Substitutions in a nanobody against a DUF1934 protein

The target is a DUF1934 family protein from Halanaerobiaceae: MSRKIELTIKSCQKYPDDGRVEEINSSTEGLIYRKNRLHYLVYNDYSAGLSGVRTTIKIDQACERVLIIRAKPYEYQQTFVNGKKEKGSYQTNYGRIKTAVLTEELKIDLRDKKGSILIDYKLYFNGQYTSRNNLLINWV

The starting nanobody, numbered sequentially along its chain: QVQLVESGGGLVQPRGSLRLSCAASGFSLSYYITSWYRQAPGKEREMVSTIWPNDRSTNYSDSVKGRFTISRDNAKNTVYLHMNSLKPEDTAVYYCNAANPFRNPWGQGTQVTVSS

Predicted structure:
Amino acid sequence: MSRKIELTIKSCQKYPDDGRVEEINSSTEGLIYRKNRLHYLVYNDYSAGLSGVRTTIKIDQACERVLIIRAKPYEYQQTFVNGKKEKGSYQTNYGRIKTAVLTEELKIDLRDKKGSILIDYKLYFNGQYTSRNNLLINWV
Amino acid sequence: QVQLVESGGGLVQPRGSLRLSCAASGFSLSYYITSWYRQAPGKEREMVSTIWPNDRSTNYSDSVKGRFTISRDNAKNTVYLHMNSLKPEDTAVYYCNAANPFRNPWGQGTQVTVSS
Repeated sequence: MSRKIELTIKSCQKYPDDGRVEEINSSTEGLIYRKNRLHYLVYNDYSAGLSGVRTTIKIDQACERVLIIRAKPYEYQQTFVNGKKEKGSYQTNYGRIKTAVLTEELKIDLRDKKGSILIDYKLYFNGQYTSRNNLLINWV
Repeated sequence: QVQLVESGGGLVQPRGSLRLSCAASGFSLSYYITSWYRQAPGKEREMVSTIWPNDRSTNYSDSVKGRFTISRDNAKNTVYLHMNSLKPEDTAVYYCNAANPFRNPWGQGTQVTVSS
């Protein structure tokens, strides 16, 4: 059983070389459902050139774990585990790119009619530290 | 708002040269994989050349290797495609793309036509 939600997403990237800050802010309609004690958010991402790619966020509050999956053509798979470094991947037309994240803070707030996820992490792109990142997702 | 704008296309004779530019606004190309793609009428869009953000490694399709050069000017936030020894087969709309896990914008394209 799924419920329609309105998501707001704020993604902030701070680059260590010059301190440049880049932000993505978006709002979209999506779905939330529960399966096997996990929560799933599903939406189409129209921000920043992603052209409506289907995105799934799997939320495991008990394990302090979040998985983000994007479908073709901008495939992306990344696990975030509080306090841990996790490998992921990002598919481009050129080829598959290895990612990794070190999650420094993960907050999950699941309420009856709303919720939020905050992820503060370091991103590694092909083994190199790239950016400090903050991702905030809210839904109602 | 992020944007890529290609320029420098035009009509050129075979064996001629042309330089395409891709200027970015709203983000820095130095943190993105930047690629040139092209699409001829009735054909699928194909990769031409790619430049990596960190070490500036480059890649080329076999059809353009040795003739085209990709480069990036971080101060101008611009990527170039230097095209030499142009052939009629190079006729296409050329598109610029920048990608990382957060963004994947495309430009609108610039027409390159190679004819005698």

All structures, contacts and outcomes here are computed predictions, not measurements.

The starting nanobody is the first template. Its I33 rests on target I97 and its F102 on Q13, L123 and N133, while its N104 touches Y74 and shares a backbone hydrogen bond with A48. Weaker or stronger: the binder with I33Y/F102Q/N104Y? Much weaker, by prediction. No reliable pose emerges, so contacts cannot show which substitution is responsible.

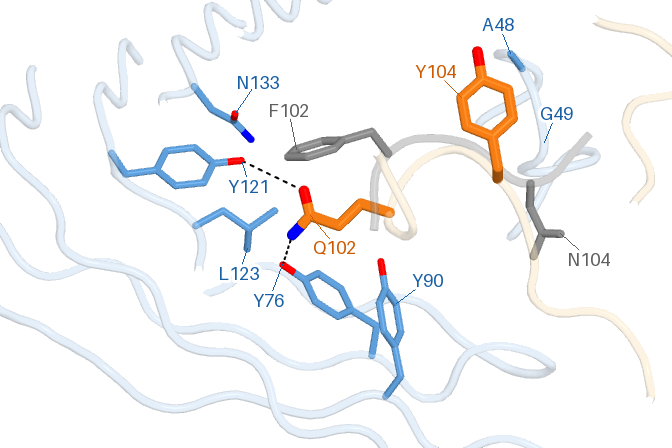
F102Q and N104Y near target A48, L123 and N133, with old side chains gray, new ones orange and target residues blue. Each close-up shows one of several predicted models, with close polar atoms joined by dashes; the text counts only contacts that most of the models share.

Binder Y31 lies against target Y15 and hydrogen-bonds to D18, and binder A99 grazes Y90. Will the target be bound less tightly after Y31F/A99V/N104Y? Yes, less tightly in the model. F31 lacks the hydroxyl for the D18 bond, while V99 reaches target Y90 and T92, and Y104 adds L50. Extra nonpolar contact apparently does not ensure a better fit.

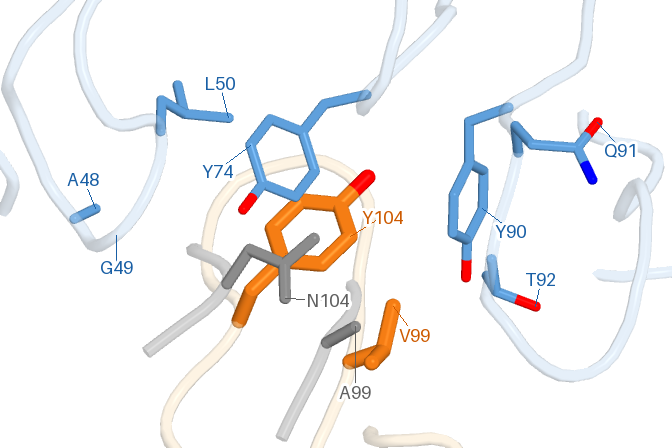
N104Y and A99V beside target L50, Y74, Y90 and T92.

Binder Y32 hydrogen-bonds to target E22, and T50 touches Y94. Binder R103 forms a salt bridge with E22, hydrogen-bonds to Q13 and the E23 backbone, and contacts I24 and A48. Is Y32G/T50R/R103S a gain or a loss for binding? A predicted loss. S103 keeps only A48, G32 loses E22, and the pose shifts. Dismantling this polar network is a likely cause.

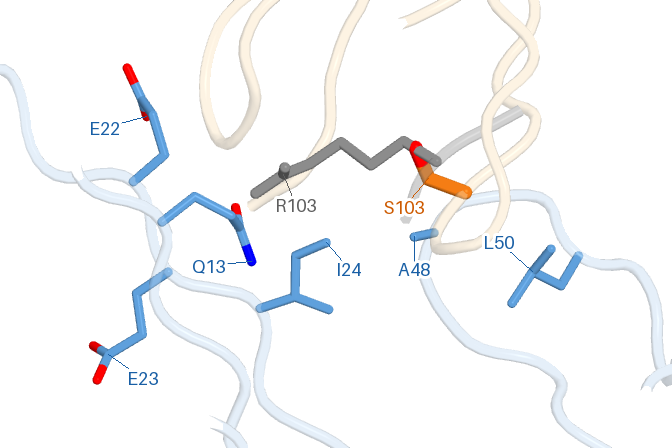
R103S near target Q13, E22, I24 and A48.

Weaker or stronger: the binder with Y31T/I33V, which shrinks the side chains facing target Y15, D18 and I97? Neither, as modelled, so the template stays. T31 loses D18 but keeps Y15 and adds T130, and V33 still reaches I97. The tyrosine's bond to D18 thus seems dispensable.

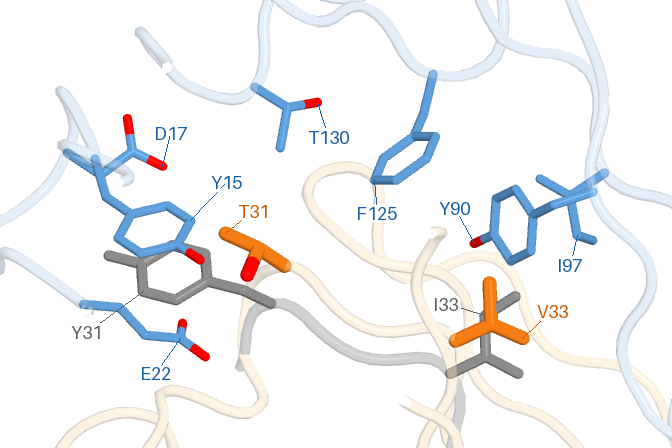
Y31T and I33V beside target Y15, I97 and T130.

Binder S28 touches target R20 and bonds to E22 through its backbone, while N104 sits by A48 and Y74. Will the target be bound less tightly after S28D/N104F? Yes, predicted binding is far weaker. The variant cannot be placed with confidence. Aspartate might repel E22, or phenylalanine might fit poorly.

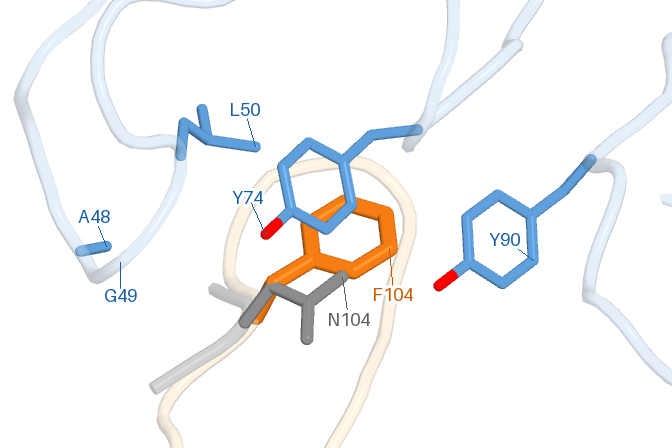
N104F near target A48, L50 and Y74.

Binder S30 has no steady partner, and Y31 contacts target Y15 and D18. Is S30R/Y31K a gain or a loss? A predicted gain, and this variant becomes the template. R30 forms salt bridges with target D17 and D18, and K31 pairs with D17 while retaining Y15. Positive charge in CDR1 probably suits this acidic loop.

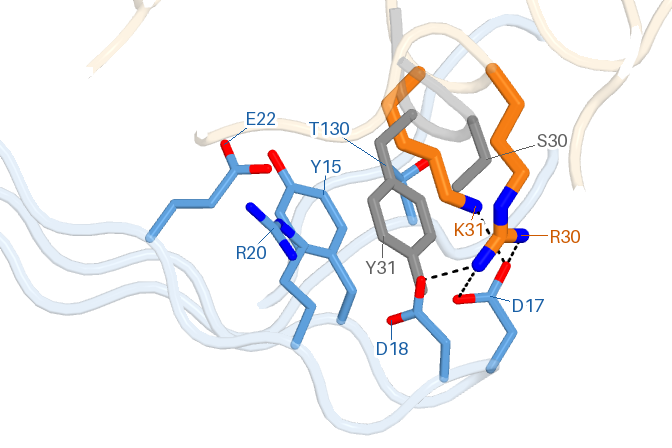
Y31K and S30R beside target Y15, D17 and D18.

In CDR3, N100 lies against target F125 and bonds to Y90 through its backbone. Weaker or stronger: the binder with N100L? Much weaker in the prediction, with no dependable pose. Leucine is similar in size, which suggests that asparagine's polarity or exact shape supports the loop.

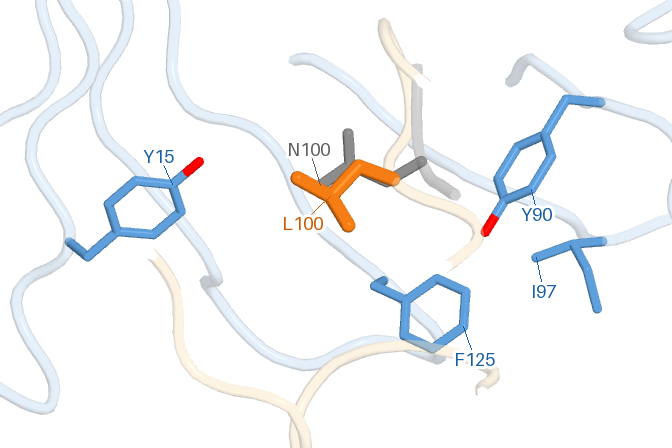
N100L near target Y15, Y90 and F125.

Binder G26 skims target R20 and E22. Binder P101 nestles among Y76, Y90 and F125, its backbone bonded to R70. Will the target be bound less tightly after G26Y/P101E? Yes, as computed. Y26 finds no steady partner, and E101 gains L123 but loses R70 and F125. A carboxylate probably suits this aromatic patch less than proline does.

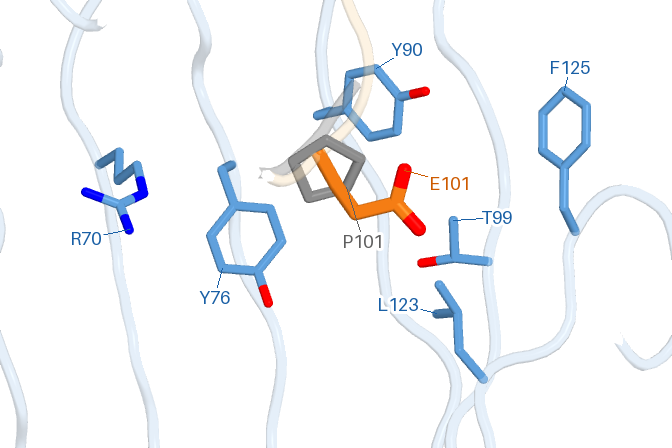
P101E among target R70, Y76, Y90 and F125.

Is N100Q/R103K, which alters the binder residues facing target Y90, F125, E22 and E23, a gain or a loss? A large predicted loss, although both substitutions are conservative. Q100 hydrogen-bonds to target Q13 and Y15, and K103 keeps the E22 salt bridge but drops the E23 backbone bond. The contacts hardly explain so large an effect, and precise geometry may matter.

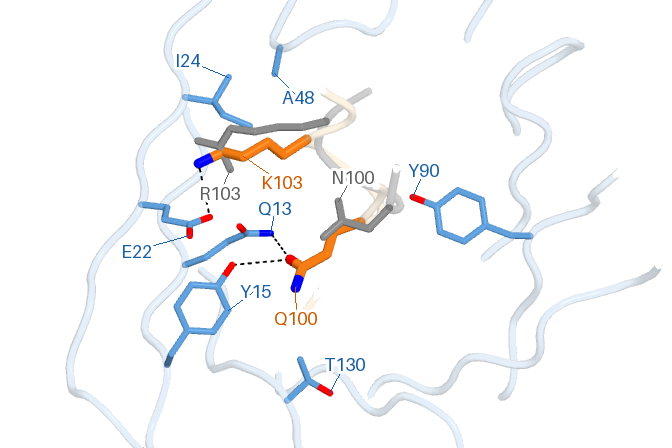
R103K and N100Q near target Q13, Y15, E22 and Y90.

Binder A99, N100 and P101 all contact target Y90. Weaker or stronger: the binder with A99V/N100L/P101F? Far weaker, by prediction, and without a trustworthy pose. N100L did the same alone, so this says little about the other two substitutions.

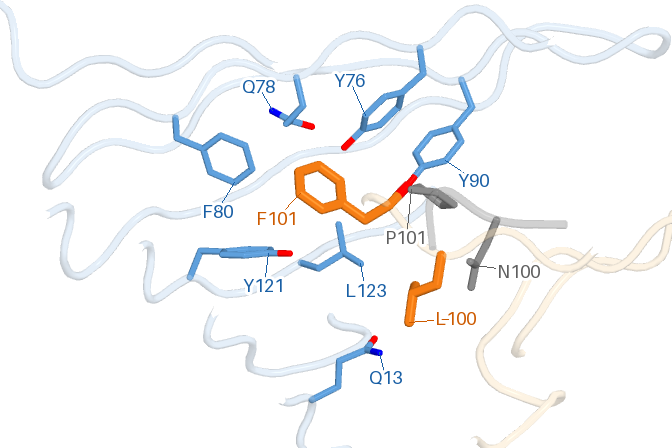
P101F and N100L near target Y76, Y90 and L123.

Binder S28 bonds to target E22 through its backbone, K31 contacts Y15 and D17, and P53 brushes I97. Will the target be bound less tightly after S28Y/K31H/P53A? No, more tightly in the model, and all three enter the template. Y28 keeps the backbone bond and lies against R20 and E22. H31 keeps Y15 and trades the D17 salt bridge for a hydrogen bond to D18, while A53 has no steady contact. Broader CDR1 packing may help, though no substitution is isolated.

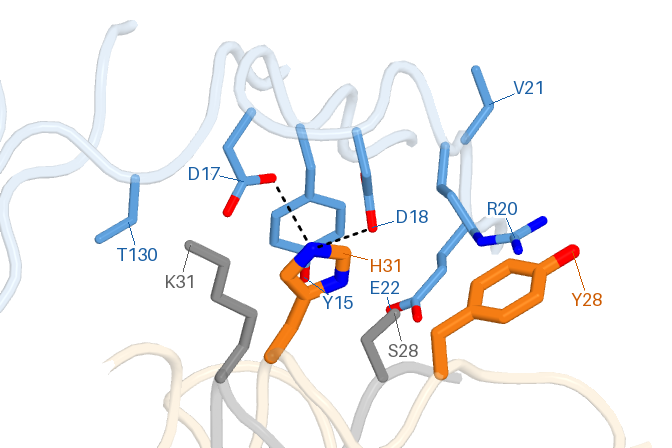
K31H and S28Y beside target Y15, D18, R20 and E22.

Binder Y32 bonds to target E22, P101 sits against Y76 and Y90, and N104 meets A48 and Y74. Is Y32W/P101K/N104K a gain or a loss? A large computed loss. The new residues keep their predecessors' hydrogen bonds, but I33, N100 and F102 lose contacts with target I97, Y15 and Q13, respectively. Replacing rigid proline with a long, charged side chain may unsettle CDR3.

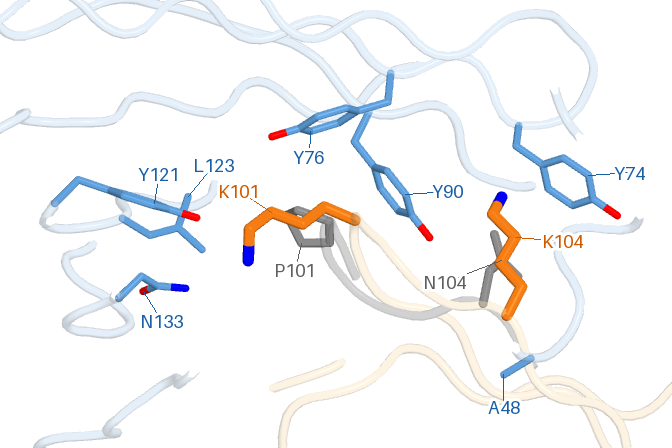
P101K and N104K near target A48, Y74, Y76 and Y90.

Weaker or stronger: the binder with Y28Q/N104I, which replaces the ring on target R20 and E22 and the amide beside Y74? Weaker, as modelled. Both backbone bonds survive and I104 adds target L50, but Q28 no longer lies against E22. The missing ring or the branched isoleucine could be responsible.

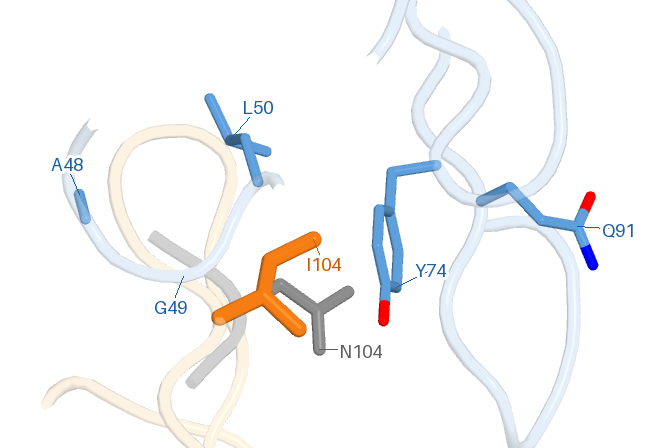
N104I beside target A48, L50 and Y74.

In CDR2, W52 rests on target Y94 and I97. Will the target be bound less tightly after W52G? No, it is predicted to be bound more tightly, and this becomes the template. Glycine makes no steady contact, but the pose shifts: binder Y28 leaves E22 to touch Y15 and hydrogen-bond to D18, and H31 reaches T130. Removing the bulky ring seems to let the nanobody settle more favorably.

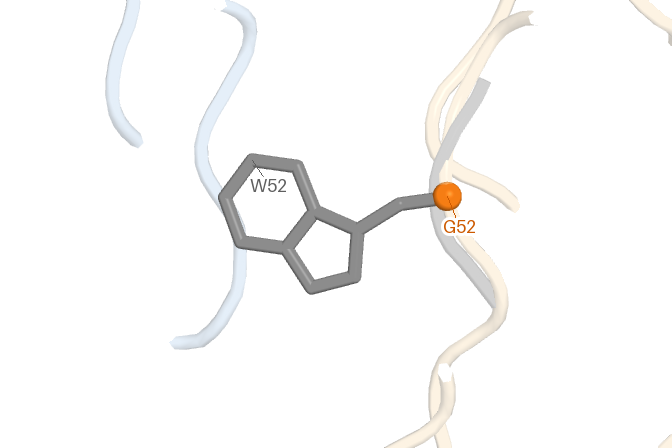
W52G, with the old binder laid onto the new pose.

Binder Y32 now only grazes target E22, while R103 holds its salt bridge there. Is Y32R/R103L a gain or a loss? A large predicted loss. R32 takes over the salt bridge and L103 contacts target I24, S47 and A48, but the pose shifts and Y28 loses Y15 and D18. A charge supplied from position 32 apparently cannot replace R103.

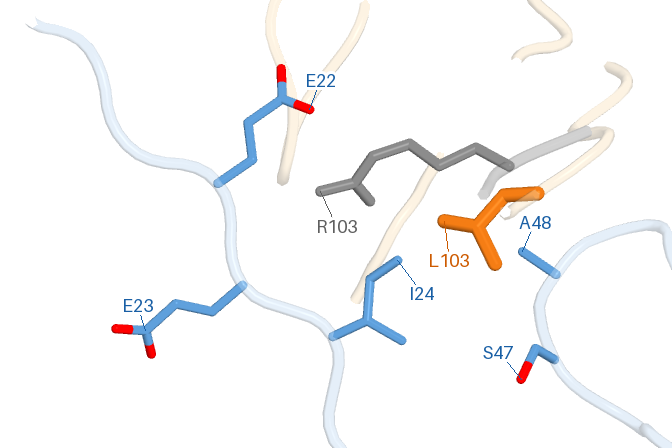
R103L near target E22, I24, S47 and A48.

Binder F102 lies against target Q13 and L123. Weaker or stronger: the binder with F102V? Weaker, by prediction. Valine keeps Q13 but misses L123, and the pose shifts, returning Y28 to E22. The ring's reach probably helps anchor the binder.

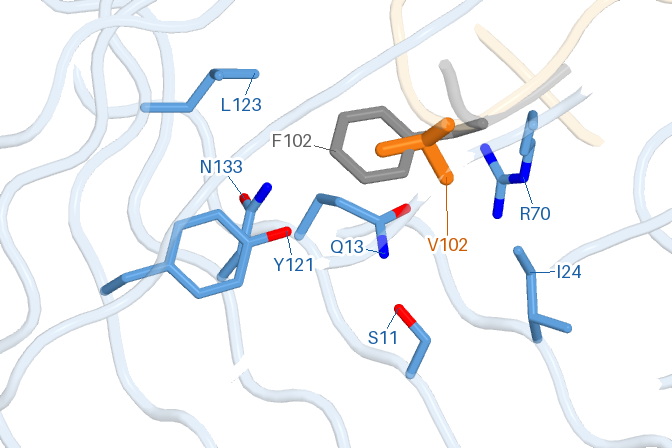
F102V beside target Q13, L123 and N133.

Binder F27 brushes target E22, P101 sits among Y76, Y90 and F125, and N104 touches G49 and Y74. Will the target be bound less tightly after F27Y/P101S/N104Y? Yes, far less tightly in the model. Y27 settles against E22, but S101 loses all three aromatic partners, Y104 loses G49, and the pose shifts. The lost proline packing plausibly contributes.

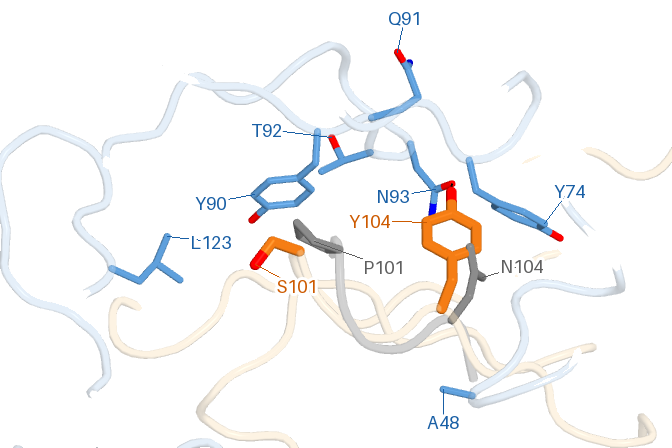
N104Y and P101S near target A48, Y74 and Y90.

The best design carries S28Y/S30R/Y31H/W52G/P53A and is predicted to bind far better than the start, with a confidently modelled interface: QVQLVESGGGLVQPRGSLRLSCAASGFYLRHYITSWYRQAPGKEREMVSTIGANDRSTNYSDSVKGRFTISRDNAKNTVYLHMNSLKPEDTAVYYCNAANPFRNPWGQGTQVTVSS

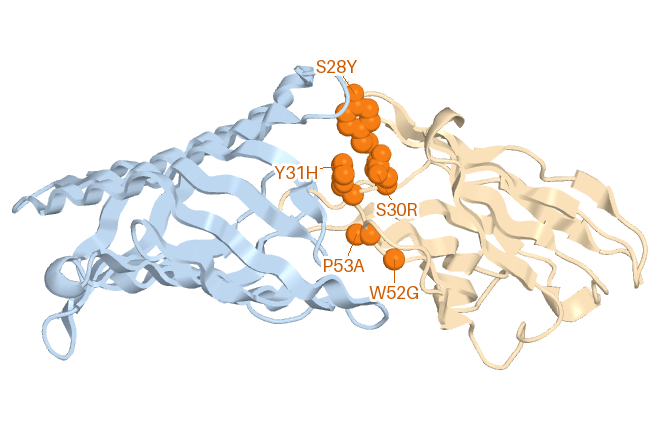
The final complex, with the target pale blue, the binder pale orange and side chains that differ from the start as orange spheres.

The predictions favor keeping the binder's CDR3 core: asparagine at 100 beside target Y90 and F125, proline at 101 in the aromatic patch, phenylalanine at 102 reaching L123, arginine at 103 paired with E22, and asparagine at 104 beside A48 and Y74. Single substitutions support this at 100 and 102, while the other positions were only changed in combinations.

In CDR1, they favor an aromatic at 28, a positive charge at 30 and histidine at 31, together covering target Y15, D17, D18 and R20, although position 31 seems tolerant. In CDR2, they favor glycine over tryptophan at 52, in a pose where binder A53, N54 and D55 hydrogen-bond along the target stretch from F125 to T130. The changes to avoid appear to be leucine at 100, replacing the proline, shrinking 102, giving up R103 even for lysine, and adding bulk at 104.